# Side-chain changes in a nanobody against a HicB family protein

The target is a HicB family protein from Cyanophyceae.

Target sequence: MKLSIELDTEEDGRFIAAVPEIPGVLVYGFTQQEAIAKAQALALRVLAEQVEHGEATQQLLTLFRLPPELATESIASTST

Starting nanobody (VHH), numbered sequentially along the chain: EVQLVESGGGLVQAGGSLRLSCVASGIISSDDAMAWYRQPPGNERDWVATILDRRTKYADSVKGRFTVSRDNAKNTLYLQMNSLEPEDTATYYCWDQERLIWGQGTLVTVSS

The two are predicted to dock like this:
């Protein structure tokens, strides 16, 4: 899974960062670095909420390597 | 504690229009993005539109039909929905990005 940062600038010099894969994320920063960091942090908070509520995509869940005993077997319908 | 309250939902015939409102109980800065999402019955929540200051973004399915706007003096976010179609039927939620809070939702039903 790879998330993108799109940068733009307002007429007044503020920087704008967006994460196109998470359309609700759009932030201002006084520097490019600040705008990027804010967008990254917000995107991670949104994704964390998705995981907690069982709404995470398979791409997101596969960011984690499962324990070896689960990785060599099909994940059964049983949950813990 | 800021709360968001949506209103303006209801039953409308296809081709009709509605305007939704989302009133915040506290001051919302124009530098704080606000968004509309919707959840069709029995389906996942879908992004509809985002506004940050004067910038707006829309989902492809609503472009040209829906317009998001805000009135900072009234702490109110609006969604103007035109040319409504049955697939627009959903509970519409207001979202405040900075606080990560949702409103309670307002139901929009579009009938043939």
């Amino acid at each position: 899974m790879k998330l993108s940062i799109e940068l733009d600038t307002e007429e007044d010099g503020r920087f704008i960062a967006a994460v196109p894969e998470i359309p609700g994320v759009l932030v201002y920063g006084f520097t490019q670095q600040e705008a990027i960091a804010k967008a990254q942090a917000l995107a991670l908070r949104v994704l964390a909420e998705q995981v907690e509520h069982g709404e995470a995509t398979q791409q997101l869940l596969t960011l984690f390597r499962l324990p070896p005993e689960l990785a060599t077997e099909s994940i059964a319908s049983t949950s813990t | 504690e800021v709360q968001l309250v949506e209103s303006g939902g209801g039953l409308v015939q296809a081709g009709g229009s509605l305007r939704l409102s989302c009133v915040a109980s506290g001051i919302i800065s124009s530098d704080d993005a606000m968004a509309w999402y919707r959840q069709p019955p029995g389906n996942e929540r879908d992004w509809v539109a985002t506004i940050l200051d004067r910038r707006t973004k829309y989902a492809d399915s609503v472009k040209g039909r829906f317009t998001v706007s805000r009135d900072n003096a009234k702490n109110t976010l609006y969604l103007q929905m035109n040319s409504l179609e049955p697939e627009d039927t959903a509970t519409y939620y207001c979202w405040d990005q900075e606080r990560l809070i949702w409103g309670q939702g307002t139901l929009v039903t579009v009938s043939s």

Every structure described here, and every gain, loss or lack of change in binding, is computed rather than measured.

## 1. L52→V and K57→S

Changing L52→V and K57→S, both in the binder's CDR2, is predicted to weaken binding. In the starting design, L52 lies against target strand residues L26, V27 and Y28, while K57 only grazes the target. The shorter valine may cover this hydrophobic patch less well, but the variant cannot be placed reliably, and the effects of the changes cannot be separated. Neither is kept.

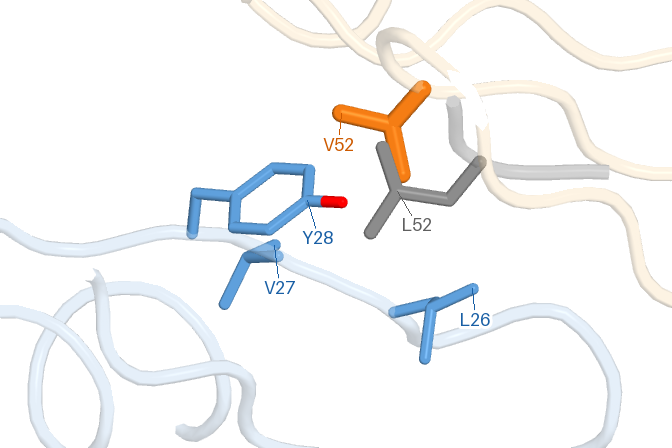
L52→V beside target L26, V27 and Y28, with the old side chain gray, the new one orange and target residues blue. The close-ups each come from a single predicted structure, whose polar contacts are dashed; some don't hold up in repeat predictions, and the text doesn't count them.

## 2. D32→N and L52→I

With D32→N in CDR1 and L52→I in CDR2, the nanobody is expected to be a stronger binder. Isoleucine preserves leucine's size and its contacts with target L26, V27 and Y28, and binder K57 now leans on L26. Residue 32 has no lasting contact in either form, so the contacts do not clearly explain the gain. This becomes the best design so far.

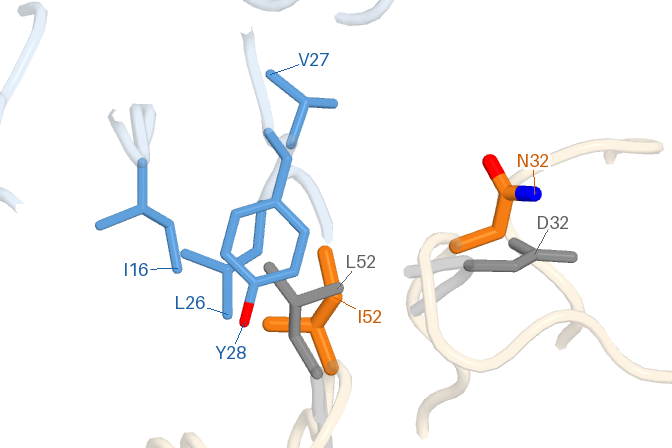
L52→I and D32→N, with target I16, L26, V27 and Y28.

## 3. D31→W and Q97→M

Pairing D31→W in CDR1 with Q97→M in CDR3 is predicted to diminish binding sharply. Beforehand, D31 forms a salt bridge with target R14, and Q97 hydrogen-bonds to the backbone of target L26 while touching L42. No dependable pose emerges for the variant. Both replacements are largely nonpolar and probably forfeit these polar interactions.

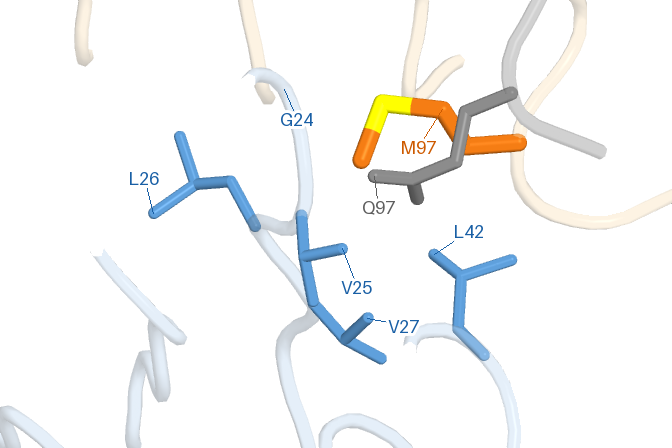
Q97→M beside target G24, V25, L26, V27 and L42.

## 4. A33→M, T50→I and I52→P

The variant carrying A33→M in CDR1, with T50→I and I52→P in CDR2, is inferior by the score. M33 reaches target Y28, but I50 lacks threonine's hydrogen bond to the backbone of target P23, and P52 retains Y28 while releasing L26 and V27. The binder shifts: its Y37 meets target P23 and G24, while its D31 loses R14 and its W47 loses P23. The new contacts apparently do not repay the losses.

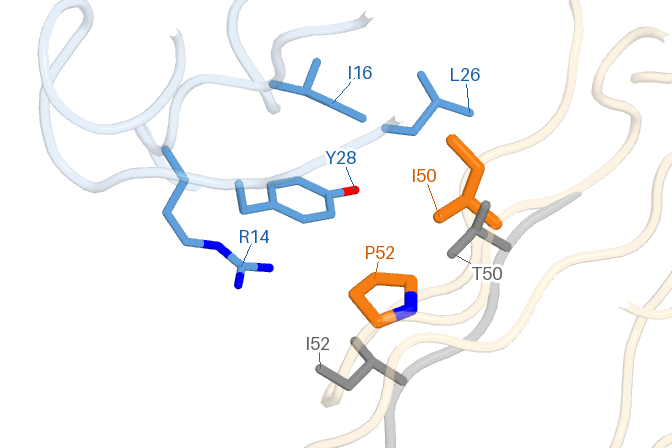
I52→P and T50→I near target R14, I16, L26 and Y28, with the old binder overlaid on the new pose.

## 5. K57→R and L100→F

Together, K57→R in CDR2 and L100→F in CDR3 leave predicted binding about the same. R57 adds a salt bridge to target E6, and F100 extends leucine's contact with target R45 to L42, V46 and E49. Binder E44 also meets target E55, while T50 loses its hydrogen bond to target P23. The contacts alone do not explain why these additions bring no net benefit. The trial 2 design stays.

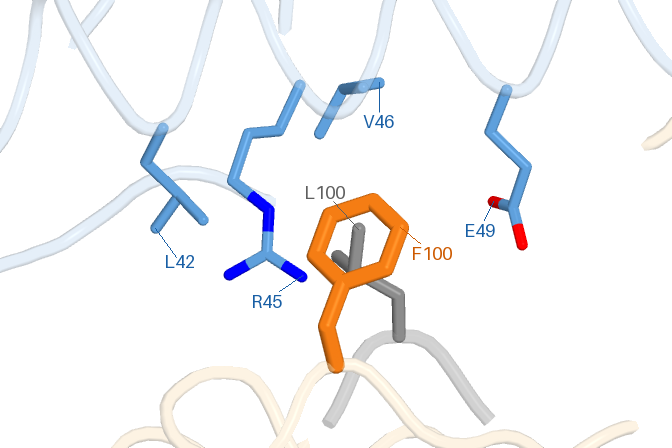
L100→F beside target L42, R45, V46 and E49.

## 6. D31→N, T50→L and I52→L

Combining D31→N, T50→L and the reversion I52→L is predicted to boost binding. N31 holds target R14 by a hydrogen bond in place of a salt bridge. L50 gives up the bond to target P23 but rests on G24 as well as L26, and L52 keeps the same strand contacts. Binder Q97 gains a hydrogen bond to the backbone of target G24, and binder D53 no longer sits near the like-charged target D12, though W95 loses target V46.

Better nonpolar coverage and less repulsion are plausible reasons, but no single change can be credited. All three are carried forward.

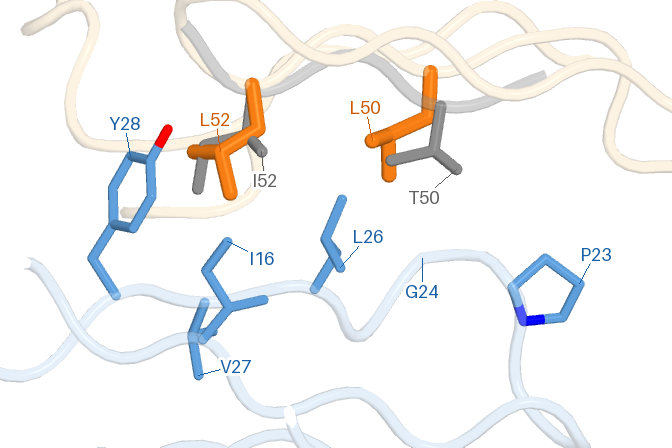
I52→L and T50→L, with target P23, G24, L26, V27 and Y28.

## 7. L100→F

Made alone on this new background, L100→F is predicted to strengthen binding. Leucine reaches only target R45, whereas the phenyl ring spreads over L42, R45, V46 and E49 on the target helix. Arginine and glutamate have hydrocarbon stems beneath their charged tips, so this surface probably offers a broad ring more nonpolar area than its charges suggest. F100 joins the best design so far.

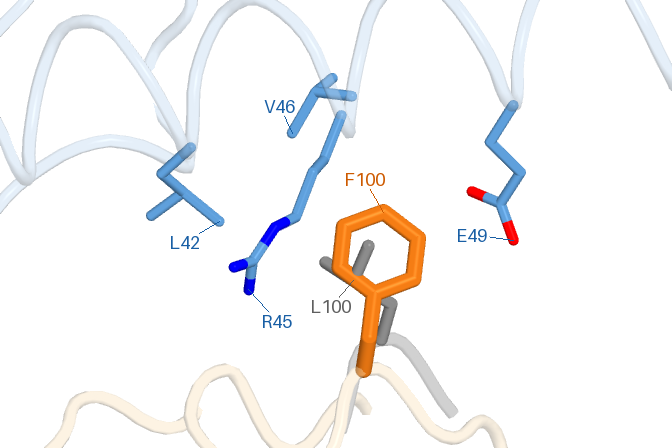
L100→F against target helix residues L42, R45, V46 and E49.

## 8. N31→I, D53→E and Q97→I

A nanobody with N31→I, D53→E and Q97→I, one change in each CDR, is expected to be a much weaker binder. It has no reliable pose. Isoleucine side chains cannot reproduce the hydrogen bonds from N31 to target R14 or from Q97 to the backbone of target G24 and L26. Glutamate keeps the charge of D53, but its extra length may disturb the salt bridge with R14.

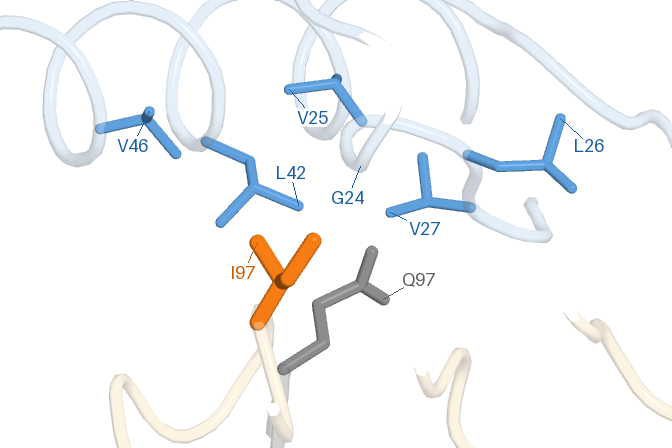
Q97→I among target G24, V25, L26, V27, L42 and V46.

## 9. K57→R

On its own, K57→R has essentially no effect on predicted binding. Lysine skims target P23 and L26, and arginine settles more fully against L26. The swap preserves the charge at what seems a peripheral position, and it is not adopted.

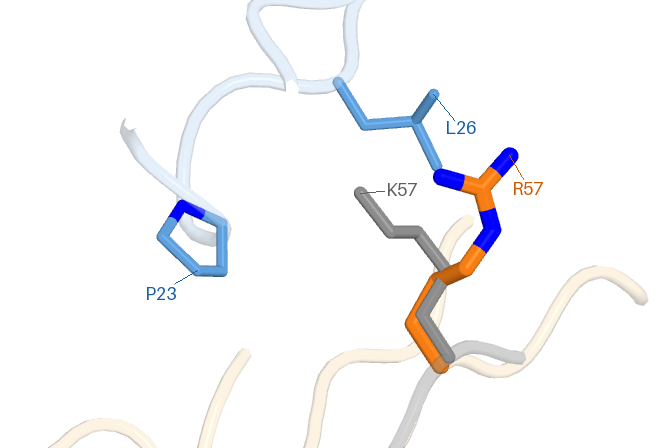
K57→R beside target P23 and L26.

## 10. L50→I, L52→Y and D53→L

Remodelling CDR2 with L50→I, L52→Y and D53→L is predicted to weaken binding greatly. The existing leucines cover target G24 and L26 through Y28, while D53 pairs with target R14. The variant's placement is uncertain, but leucine cannot form that salt bridge, and altered branching at 50 or a bulky ring at 52 may fit the strand poorly.

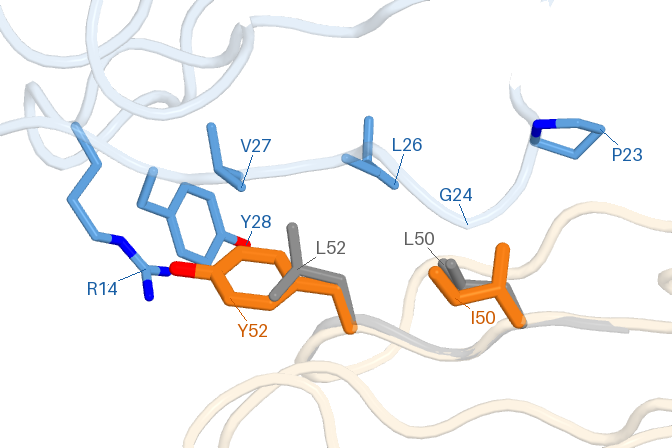
L52→Y and L50→I near target R14, G24, L26 and Y28, with the variant overlaid on the earlier design's pose.

## 11. N31→D, L52→F and Q97→D

The combination of N31→D, L52→F and Q97→D is far inferior by the score, and yields no trustworthy pose. Aspartate at 31 pairs with target R14 in earlier designs, so suspicion falls on the other changes. Phenylalanine may crowd the strand where L52 fits. Aspartate at 97 is shorter than glutamine, lacks its hydrogen-bond donor and would bring a charge near target L42.

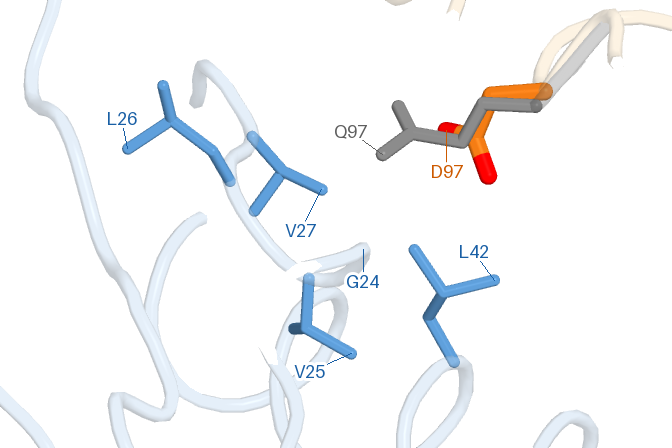
Q97→D near target G24, L26 and L42, with the variant superposed on the earlier design's pose.

## 12. A33→S, L50→M and D53→A

Introducing A33→S, L50→M and D53→A is predicted to diminish binding substantially. Residue 33 still only brushes target L26, and M50 retains target G24 and L26. A53 stays against target Y28 and ends the repulsion with E10, but loses the salt bridge to R14. Binder Q97 also loses its bond to G24. These polar losses may outweigh the new contacts of binder N31 with target Y28 and binder W95 with target V46.

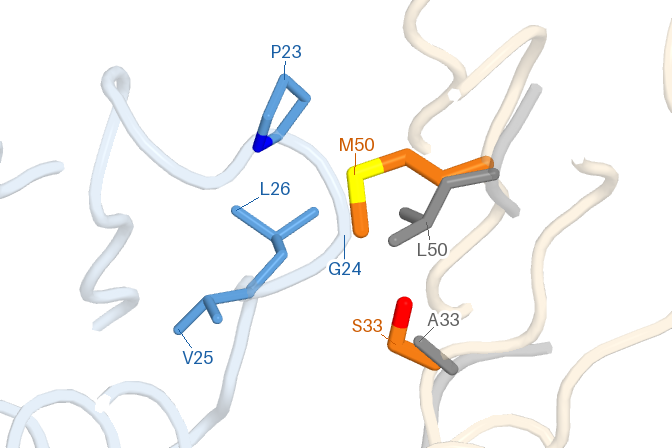
L50→M and A33→S, with target P23, G24, V25 and L26.

## 13. L50→V, L52→K and D53→M

With L50→V, L52→K and D53→M, the design is expected to be a far weaker binder. Its position on the target is unresolved, and each change offers a possible cause. Valine has less reach toward target G24 and L26, lysine brings a charge to the hydrophobic strand patch, and methionine cannot pair ionically with target R14.

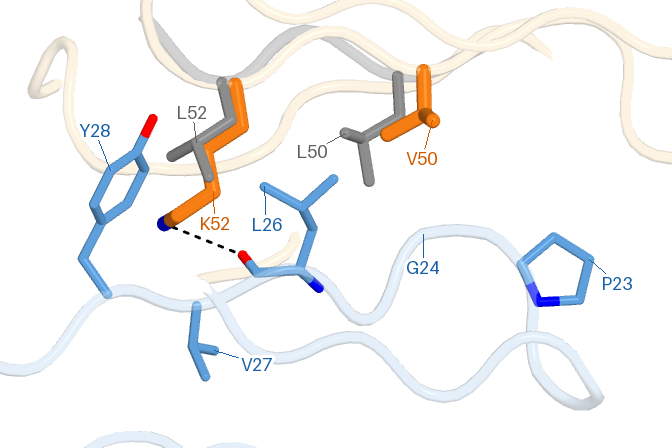
L52→K and L50→V, with target P23, G24, L26, V27 and Y28.

## 14. F100→Q

The single change F100→Q is predicted to weaken binding markedly. Glutamine keeps target R45 but lets go of L42, V46 and E49. Nearby, binder Q97 loses its bond to target G24, while W95 picks up V46. A flexible polar side chain appears to be a poor substitute for the ring on this helix.

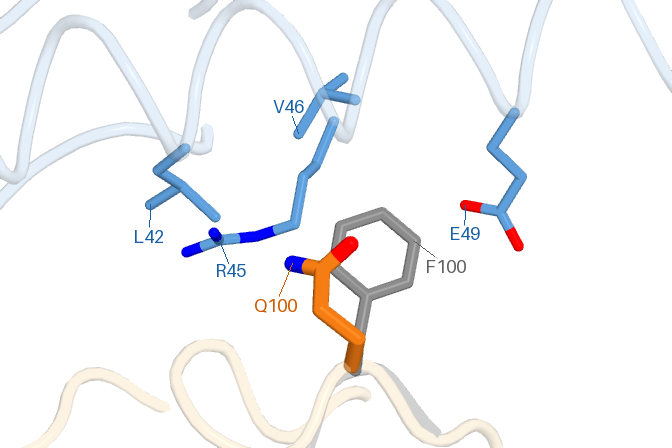
F100→Q beside target L42, R45, V46 and E49.

## 15. S30→Y and F100→G

Making S30→Y in CDR1 alongside F100→G gives a design much inferior by the score. Tyrosine, like serine, makes only glancing contact with target Y28. Glycine has no persistent contact with the helix, and a new contact between binder N31 and Y28 does not compensate. Given trial 14, removal of the ring is the likelier cause.

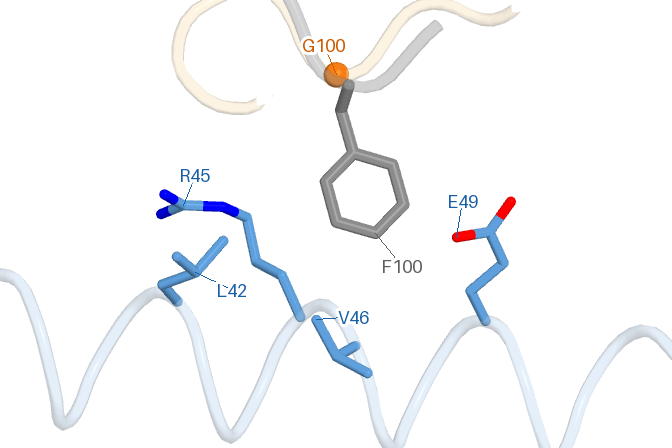
F100→G beside target L42, R45, V46 and E49.

## 16. L50→D

By itself, L50→D is predicted to diminish binding severely. Leucine covers target G24 and L26, whereas the aspartate variant finds no convincing pose. Burying a carboxylate there would probably strip away its water without supplying a countercharge.

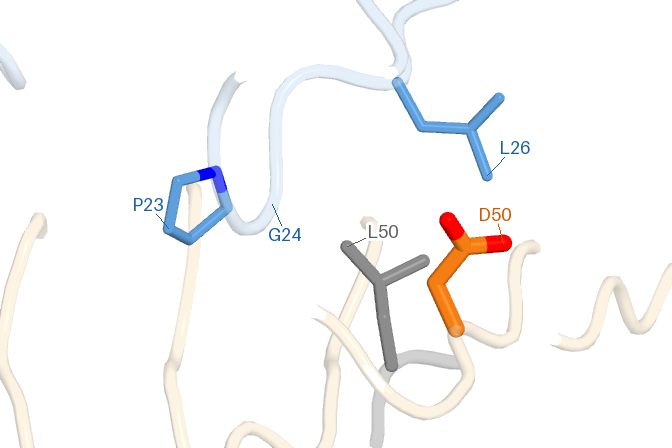
L50→D beside target P23, G24 and L26.

## The resulting design

The best design overall comes from trial 7. It carries D31→N, D32→N, T50→L and L100→F, and is expected to be a much stronger binder than the starting nanobody.

Final sequence: EVQLVESGGGLVQAGGSLRLSCVASGIISSNNAMAWYRQPPGNERDWVALILDRRTKYADSVKGRFTVSRDNAKNTLYLQMNSLEPEDTATYYCWDQERFIWGQGTLVTVSS

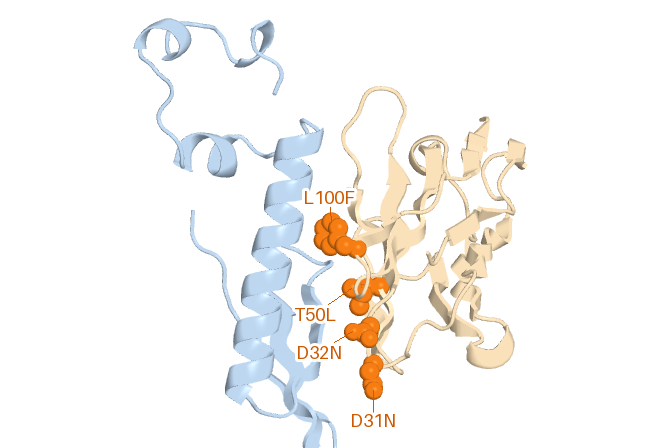
The whole final complex, with the target pale blue, the binder pale orange and side chains that differ from the start as orange spheres.

## What this target wants from a binder

The predictions favor nonpolar coverage of both strand and helix. Target G24 and L26 through Y28 suit leucine at binder position 50 and leucine or isoleucine at 52, flanked by binder W47 on target P23 and W95 on G24. The helix face of target L42, R45, V46 and E49 suits phenylalanine at 100.

Among polar contacts, they favor glutamine at 97 for the target backbone, and aspartate at 53 with asparagine or aspartate at 31 for target R14. Binder R55 pairs with target D8 and E10, and binder R45 with target E55, though neither arginine is varied.

The clearest things to avoid, each tested alone, are aspartate at 50 and trading the ring at 100 for a polar chain such as glutamine. Variants that replace Q97 or D53, or put small, aromatic or charged residues at 52, are also disfavored, although that evidence comes only from combined changes.